# Designing an antibody Fv against a Francisella S1 RNA-binding domain

A glutamate on a short helix, next to an aspartate, marks the site studied here on the S1 RNA-binding domain-containing protein of Francisella tularensis. The site also takes in loop residues and a neighbouring strand. The binder is an antibody Fv, and residues are numbered sequentially along each chain, not by an antibody scheme.

Target sequence: ALSMKQLSEDPFKNFINIHPKGSLVTGKVTKVQDNGAVVMLDEDNNIDGFIRISEISAEHTKDVRDELSEGQQVEARIINIDAKKRRNTLS

Starting Fv: VH: EVQLLESGGGLVQPGGSLRLSCAVSGITSNIGKMNWVRQAPGKGLEWIGIIRPSGRTNYATWAKGRFTISRDNSKNTVYLQMNSLRAEDTAVYYCARNNTIRLKSEAMALWGQGTLVTVSS VL: DIQMTQSPSSVSASVGDRVTITCQSSPSISDYGLSWYQQKPGKAPKLLIYEASSLESGVPSRFSGSGSGTDFTLTISSLQPEDFATYYCGGYDSSTRTSTFGGGTKVEIK

Predicted structure:
């Protein structure tokens, strides 16, 4: 097991330990793109997630901006974790 | 705390026009999805239309052509332009905002107190 | 525009009674599009249930929603004096991006 000091040195791994796959998290939309939206999950550690366009409404939408905008707080579930890219995929 | 306040209601003659306003206060982001809903005296709720963050609008079939929803993001205000008014348009007009945290929900989580429009000759 | 048929149009009940109100959509709708509202005289509507069965924050647990597709139900498990109000369902049709309210149910406390 890692020492207490070693555990605190990787904020991405610490975030995943606290908020594993399947967890509900709250974040702020920082960027709206054609294929989805970037959501800031931990501003201090610069940990974000991505909501794909297919996950933004109950039906398929053609325009992400019909459903949300930058600055909006959203609640989403972590559905995938990419440790190499240090990116969470959200629903 | 977010609050909605409608204004612009009053007495208008048949065939006339009126523009209602819905001022949104207490927000830290954009207005979100905003609806107009009306209620004739003693009657039920009737949905008029919605304006989305993109500015795109959708209307009940009966409202198309006579009612137009617009907004001014710099003033955090949504408008309902009503034209060719008739007696049956007499109602309290509400604005209502969808929840902004729950993305897939289309429920109208926050309502204003309404503004009365009376169409009378 | 979708049609939302709500029944009954009114009900008279005693404190403590179970009250059931139904909405039928034509055509069917997603659970995400079904909501229930309470309106007291002289007041704006208040959201009770979103996504067919999810309880809005601050709403007493005696309110519950159920159903899917075409048939939806609001239940008040034990009617309280403050529940005197008119209740509306709201349906959202994602294919047309439009909403419709049911005709309402007036609940009167005897």
């Amino acid at each position: 097991a890692l020492s207490m000091k070693q555990l605190s040195e990787d904020p991405f791994k610490n975030f995943i330990n606290i908020h594993p796959k399947g967890s509900l998290v709250t974040g702020k939309v920082t960027k709206v793109q054609d294929n989805g939206a970037v959501v800031m999950l931990d501003e201090d550690n610069n940990i974000d997630g991505f909501i794909r366009i297919s996950e933004i409404s109950a039906e398929h939408t053609k325009d992400v901006r019909d459903e949300l905008s930058e600055g909006q707080q959203v609640e989403a579930r972590i559905i995938n974790i990419d440790a190499k890219k240090r990116r969470n995929t959200l629903s | 705390e977010v609050q909605l306040l409608e204004s612009g209601g009053g007495l208008v003659q048949p065939g006339g026009s009126l523009r209602l306003s819905c001022a949104v206060s207490g927000i830290t982001s954009n207005i979100g999805k905003m609806n107009w809903v009306r209620q004739a005296p003693g009657k039920g709720l009737e949905w008029i239309g919605i304006i989305r963050p993109s500015g795109r609008t959708n209307y009940a079939t009966w409202a198309k052509g006579r009612f137009t929803i617009s907004r001014d993001n710099s003033k955090n205000t949504v408008y309902l332009q009503m034209n060719s008014l008739r007696a049956e348009d007499t109602a309290v007009y509400y604005c209502a905002r969808n929840n902004t945290i729950r993305l897939k929900s289309e429920a109208m989580a926050l309502w204003g107190q309404g503004t009365l429009v009376t169409v009378s000759s | 525009d979708i049609q939302m048929t709500q029944s009954p149009s009114s009900v008279s009940a005693s404190v403590g009674d179970r009250v059931t109100i139904t909405c039928q959509s034509s055509p069917s709708i997603s659970d995400y599009g079904l909501s229930w509202y309470q309106q007291k005289p002289g007041k704006a509507p208040k959201l009770l249930i979103y996504e067919a069965s999810s309880l809005e924050s601050g709403v007493p647990s005696r309110f519950s929603g159920s159903g899917s597709g075409t048939d939806f139900t609001l239940t008040i498990s034990s009617l309280q004096p403050e529940d005197f109000a008119t209740y509306y369902c709201g349906g959202y049709d994602s294919s047309t991006r439009t909403s419709t309210f049911g005709g309402g149910t007036k609940v009167e406390i005897k």

All structures and effects on binding are computed, not measured, and reflect how a structure prediction model judges the interface. Each variant is made from the best design so far, called the reference, and compared with it.

## 1. Light-chain R97D

Light-chain Arg97, in CDR-L3, forms salt bridges with target Asp66 and Glu67, rests against Asp66 and hydrogen-bonds to Thr61. For binding to the target, R97D is predicted to be harmful, and it is dropped. The variant cannot be placed reliably on the target. A likely cause is that a carboxylate now faces acidic residues that previously paired with a positive charge.

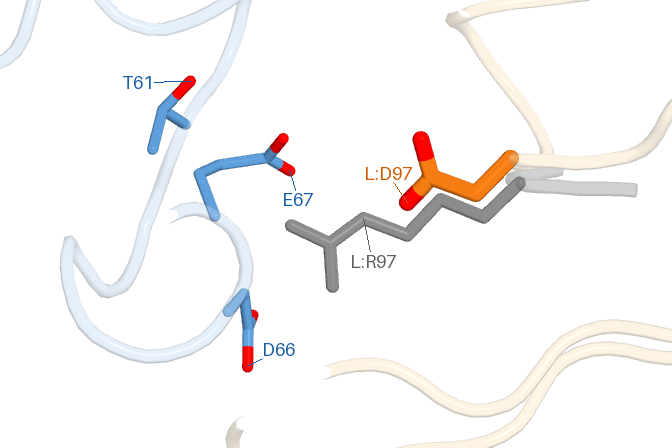
Light-chain R97D near target Thr61, Asp66 and Glu67, with the old side chain gray, the new one orange and target residues blue. Here and below, any dashes link polar atoms that lie close in one sampled model; some don't hold up in repeat predictions, and the text doesn't count them.

## 2. Light-chain R97S

R97S puts a small, neutral side chain in place of the same arginine, the partner of target Thr61, Asp66 and Glu67. The variant is predicted to bind far less tightly than the reference and is discarded. Its position on the target is uncertain. Serine brings no repulsive charge, so losing the arginine's reach and positive charge seems damaging in itself. The contacts do not explain why serine fares worse than aspartate.

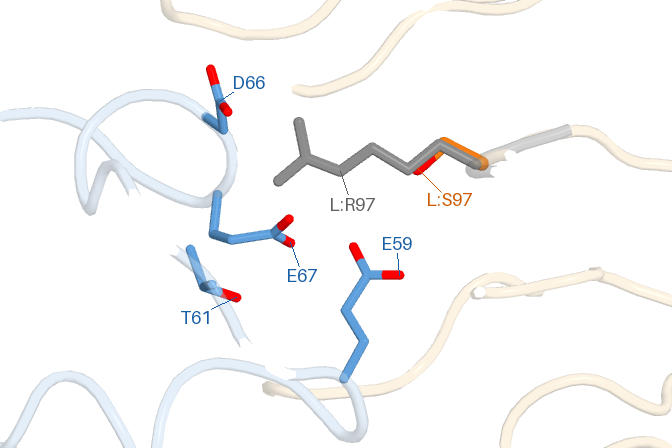
Light-chain R97S with target Glu59, Thr61, Asp66 and Glu67.

## 3. Heavy-chain K33A

Heavy-chain Lys33, in CDR-H1, lies against target Glu67 and forms a salt bridge with it. The K33A change badly hurts predicted binding, so the reference stands. No dependable model of the complex emerges. Alanine removes both the charge and most of the side chain, which probably leaves Glu67 less well paired.

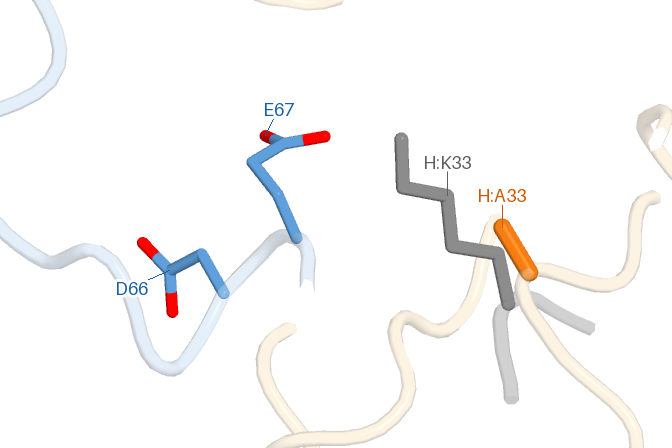
Heavy-chain K33A beside target Asp66 and Glu67.

## 4. Heavy-chain S54R

Heavy-chain Ser54, in CDR-H2, nestles against target Arg65 and Asp66, with a backbone-to-backbone hydrogen bond to the former and a hydrogen bond to the latter. Modelled engagement of the target wanes with S54R, which is not kept. The new contacts are uncertain. Arginine may be too large for such a close approach, and its charge could repel target Arg65 despite the acidic residues nearby.

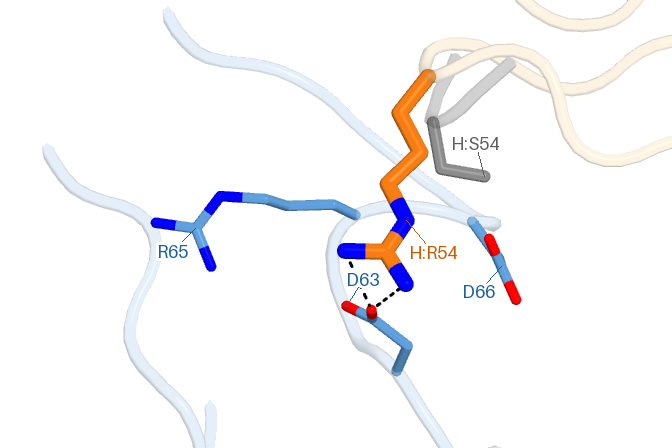
Heavy-chain S54R with target Asp63, Arg65 and Asp66.

## 5. Heavy-chain K104Y

Heavy-chain Lys104, in CDR-H3, leans on target Ser57. Taken alone, the K104Y variant is expected to bind much less tightly than the reference, and it is set aside. The model settles on no trustworthy arrangement, and the modest original contact does not account for so large a loss. Possibly a rigid ring cannot fit where a flexible, charged chain does.

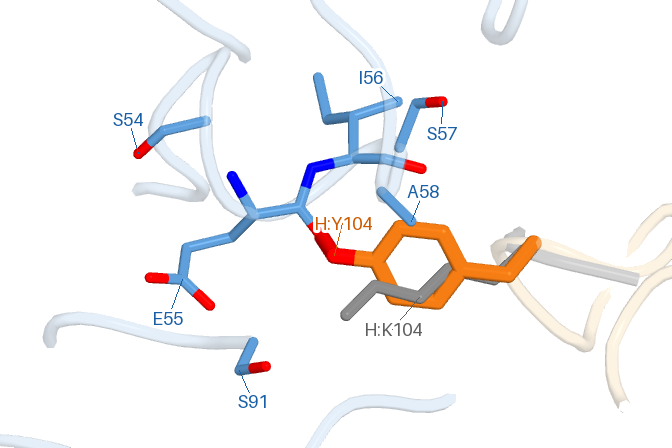
Heavy-chain K104Y among target Ser54, Glu55, Ile56, Ser57, Ala58 and Ser91.

## 6. Light-chain S94G

Light-chain Ser94, in CDR-L3, touches target Glu59 and hydrogen-bonds to it. S94G improves predicted binding, and this variant becomes the reference. Glycine only grazes Glu59, while heavy-chain Pro53 gains contact with target Glu67. Since a hydrogen bond is given up, the local contacts do not explain the gain. Less bulk or a freer backbone may let the Fv settle better as a whole.

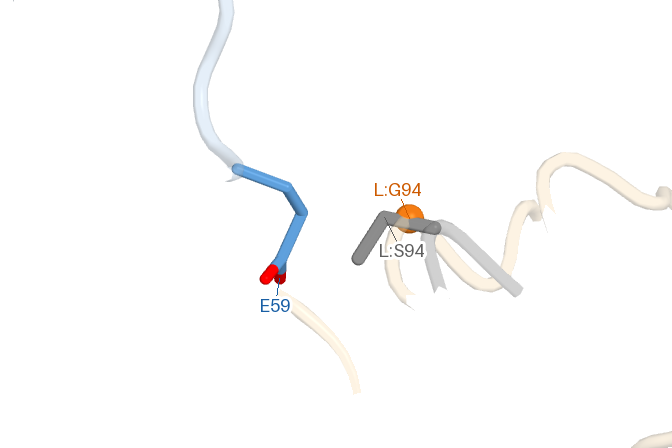
Light-chain S94G next to target Glu59.

## 7. Light-chain G94L

G94L adds a branched hydrophobic side chain where light-chain Gly94 just brushes target Glu59. The substitution is computed to be harmful to binding, so glycine stays. Leucine lies against target Ala58 and Glu59, but contacts disappear elsewhere: the hydrogen bonds from heavy-chain Arg52 to the target Asp66 backbone and from light-chain Arg97 to target Thr61, and the contact of heavy-chain Pro53 with target Glu67. Bulk here may nudge the other loops out of place.

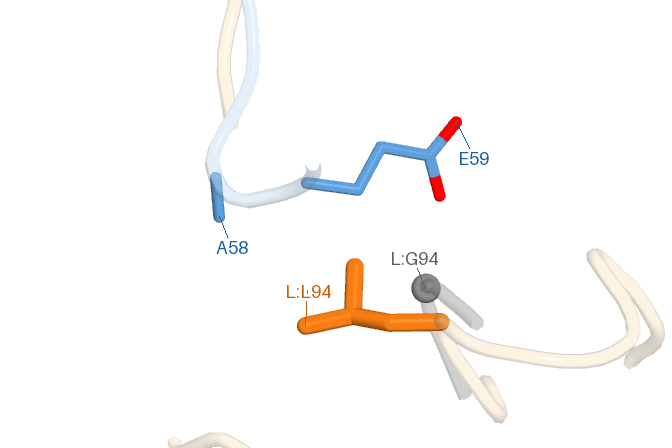
Light-chain G94L with target Ala58 and Glu59.

## 8. Heavy-chain S54N

S54N modestly enlarges heavy-chain Ser54, which fits against and hydrogen-bonds to target Arg65 and Asp66. The modelled complex is much less tight than that of the reference, and serine is retained. Asparagine still hydrogen-bonds to Asp66 and to the backbone of Arg65, but the backbone-to-backbone pairing is gone, and neither it nor heavy-chain Pro53 packs against Asp66. Together with S54R, this suggests that the loop needs a small residue to lie close to the helix.

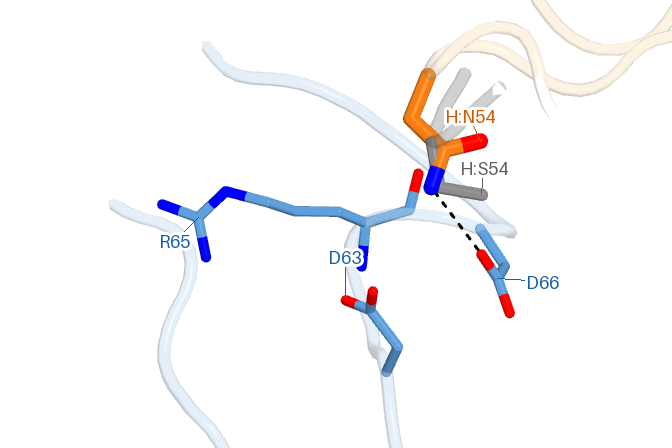
Heavy-chain S54N beside target Asp63, Arg65 and Asp66.

## 9. Light-chain G94N

G94N places a polar amide at light-chain Gly94, which has only a glancing contact with target Glu59. The change hurts predicted binding and is not carried forward. Asparagine rests on target Ala58 without hydrogen-bonding to Glu59. Serine, leucine and asparagine all trail glycine, so small size or backbone freedom probably matters more here than polarity.

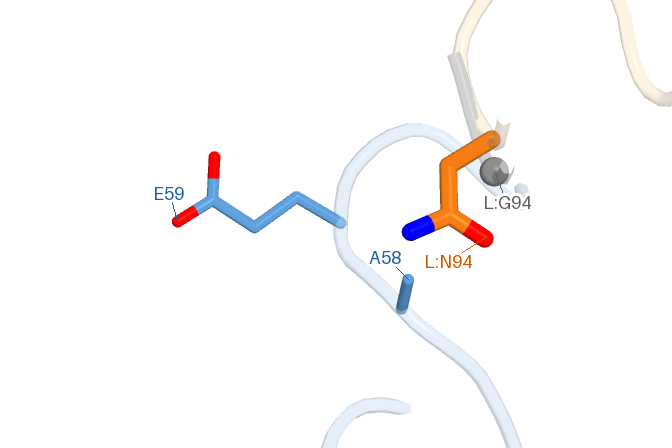
Light-chain G94N near target Ala58 and Glu59.

## 10. Light-chain R97I

R97I puts a hydrophobic residue in place of light-chain Arg97, which pairs with target Asp66 and Glu67 and hydrogen-bonds to Thr61. Predicted engagement of the target falls sharply, and the reference is unchanged. No reliable bound arrangement is found. Acidic, small polar and hydrophobic replacements all lose ground, which points to a need for a long, positively charged side chain.

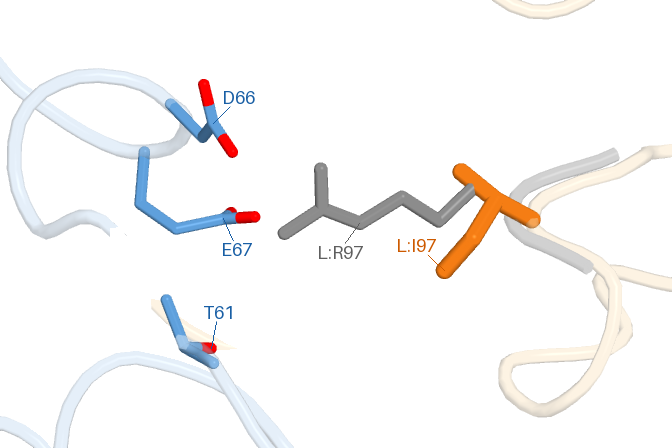
Light-chain R97I with target Thr61, Asp66 and Glu67.

## 11. Heavy-chain L103Y

Heavy-chain Leu103, in CDR-H3, sits against target Leu68 and Val74. On its own, L103Y is expected to give tighter binding than the reference, and it is carried forward. Tyrosine keeps those contacts and also reaches target Ile51 and Ile56. Its neighbour, heavy-chain Lys104, leaves target Ser57 to lie against Ile56 and hydrogen-bond to Ser91 and the Glu55 backbone. The ring probably covers this hydrophobic patch more fully, and the lysine's new contacts may contribute.

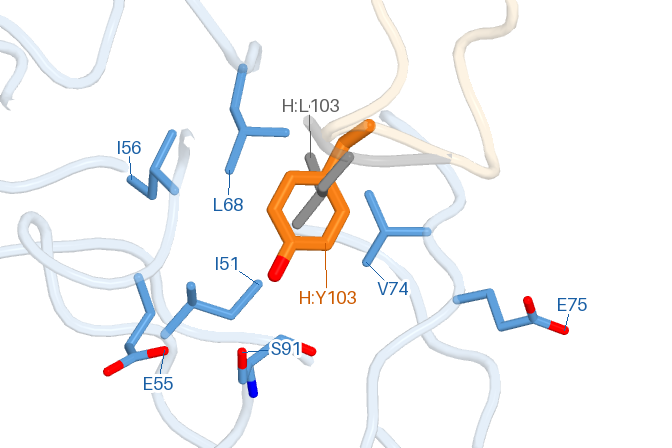
Heavy-chain L103Y among target Ile51, Glu55, Ile56, Leu68, Val74, Glu75 and Ser91.

## 12. Heavy-chain R52E

Heavy-chain Arg52, in CDR-H2, forms a salt bridge with target Glu67, lies along Asp66 and hydrogen-bonds to that residue's backbone. R52E severely impairs computed binding and is rejected. The variant has no dependable placement on the target. Reversing the charge probably turns attraction to the acidic helix into repulsion.

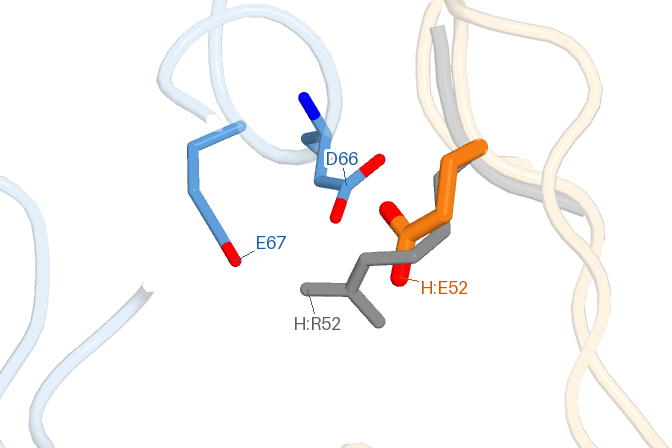
Heavy-chain R52E, laid onto the earlier design's pose, with target Asp66 and Glu67.

## 13. Heavy-chain E106K

Heavy-chain Glu106, in CDR-H3, lies close to target Glu67, which carries the same charge. E106K is predicted to be beneficial for binding and joins the reference. Lysine forms salt bridges with target Glu59 and Glu67 and hydrogen-bonds to Ser57. Glu59 also gains a hydrogen bond and packing from light-chain Tyr92 and a salt bridge from light-chain Arg97, although heavy-chain Arg52 loses its hydrogen bond to the target Asp66 backbone. The likely benefit is that repulsion becomes attraction, drawing Glu59 further into the interface.

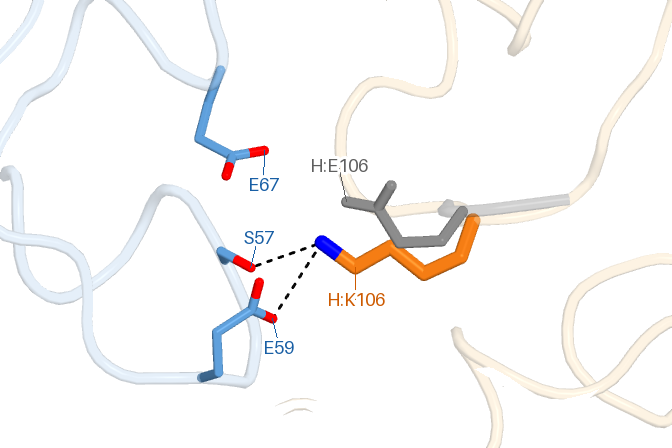
Heavy-chain E106K with target Ser57, Glu59 and Glu67.

## 14. Light-chain Y92G

Light-chain Tyr92, in CDR-L3, now rests against target Glu59 and hydrogen-bonds to it. The Y92G variant is modelled as binding less tightly than the reference, so tyrosine stays. Glycine makes no consistent target contact, and heavy-chain Lys106 loses its hydrogen bond to target Ser57 and its salt bridge with Glu67. A new salt bridge between heavy-chain Arg102 and target Glu75 apparently does not compensate. The tyrosine may help organize the network around Lys106.

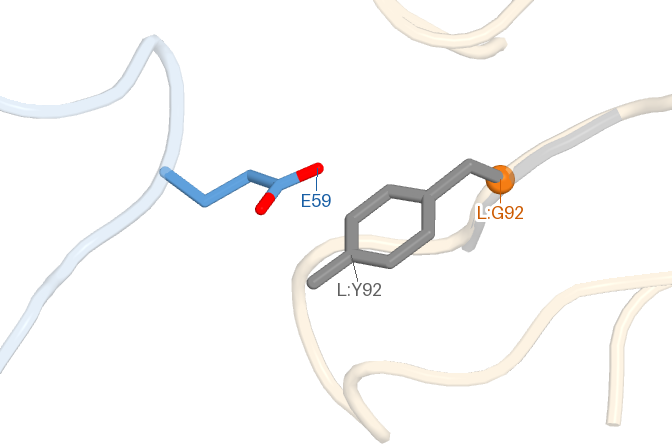
Light-chain Y92G beside target Glu59.

## 15. Heavy-chain S29K

Heavy-chain Ser29, in CDR-H1, touches target Gly71. The S29K change is roughly neutral for predicted binding and is not adopted. Lysine only skims target Glu70 and Gly71, while heavy-chain Asn30 trades its contact with target Ser69 for a hydrogen bond to the Glu70 backbone. Extra positive charge seems to offer little when it forms no salt bridge.

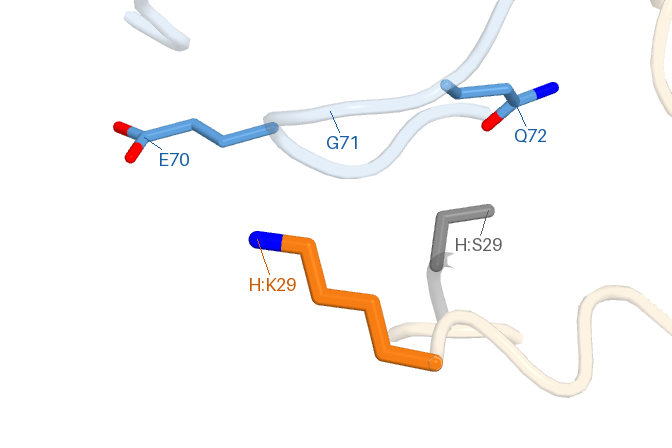
Heavy-chain S29K near target Glu70, Gly71 and Gln72.

## 16. Heavy-chain K33W

K33W puts a large aromatic ring in place of heavy-chain Lys33, which packs and pairs with target Glu67. Computed engagement of the target wanes greatly, and lysine is kept. Tryptophan still lies against Glu67 but cannot form the salt bridge, and heavy-chain Lys106 loses its bonds to target Ser57 and Glu59. Read alongside K33A, this suggests that packing cannot stand in for the positive charge.

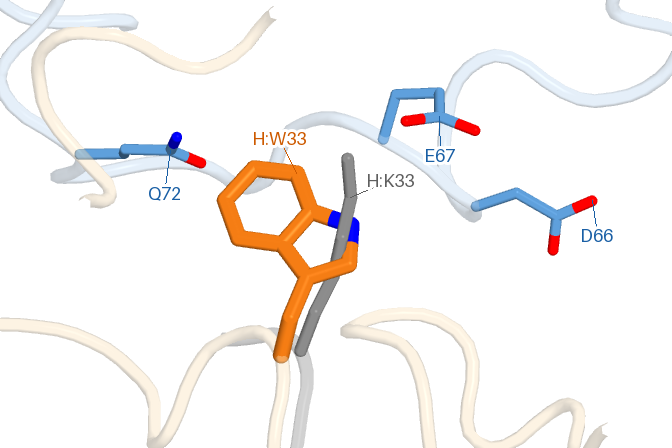
Heavy-chain K33W with target Asp66, Glu67 and Gln72.

## 17. Heavy-chain T100E

Heavy-chain Thr100, in CDR-H3, contacts target Gln72 and hydrogen-bonds to it through its own backbone. By prediction, the T100E variant may well bind about as tightly as the reference, which is retained. Glutamate preserves these contacts and adds a hydrogen bond to Gln72, while heavy-chain Lys33 exchanges packing against target Glu67 for a hydrogen bond to its backbone. The position may be tolerant because its backbone bond is available with either side chain.

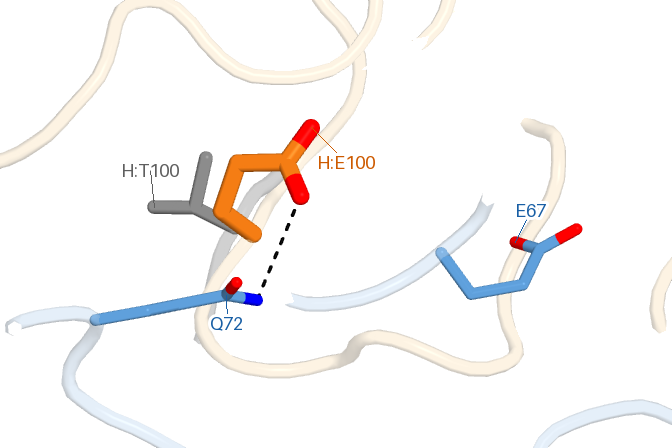
Heavy-chain T100E near target Glu67 and Gln72.

## The resulting design

The best design overall carries light-chain S94G with heavy-chain L103Y and E106K. It is predicted to bind far better than the starting Fv, and its interface is modelled with confidence.

Final Fv: VH: EVQLLESGGGLVQPGGSLRLSCAVSGITSNIGKMNWVRQAPGKGLEWIGIIRPSGRTNYATWAKGRFTISRDNSKNTVYLQMNSLRAEDTAVYYCARNNTIRYKSKAMALWGQGTLVTVSS VL: DIQMTQSPSSVSASVGDRVTITCQSSPSISDYGLSWYQQKPGKAPKLLIYEASSLESGVPSRFSGSGSGTDFTLTISSLQPEDFATYYCGGYDGSTRTSTFGGGTKVEIK

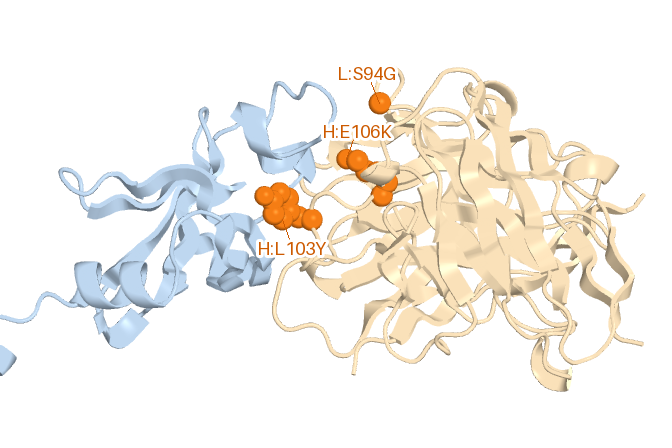
The whole final complex, with the target pale blue, the binder pale orange and the side chains that differ from the start as orange spheres.

## What this target wants from a binder

The predictions favor long, positively charged side chains around target Glu59, Asp66 and Glu67, supplied by heavy-chain Lys33, Arg52 and Lys106 and light-chain Arg97, with light-chain Tyr92 in support. Heavy-chain Arg56 also pairs with target Asp63 and Asp66, and heavy-chain Ile101 runs along the target strand from Gln73 to Glu75, though no variant tests either.

They also favor tyrosine over leucine at heavy-chain position 103, covering target Ile51, Ile56, Leu68 and Val74, and lysine over tyrosine at heavy-chain 104. Small residues do best at heavy-chain 54 (serine) and light-chain 94 (glycine). Heavy-chain positions 29 and 100 tolerate the substitutions tried.

The predictions argue against acidic or uncharged replacements for the basic residues facing the acidic helix, against removing light-chain Tyr92, and against added bulk at heavy-chain 54 or light-chain 94, where a larger side chain can cost contacts beyond its own.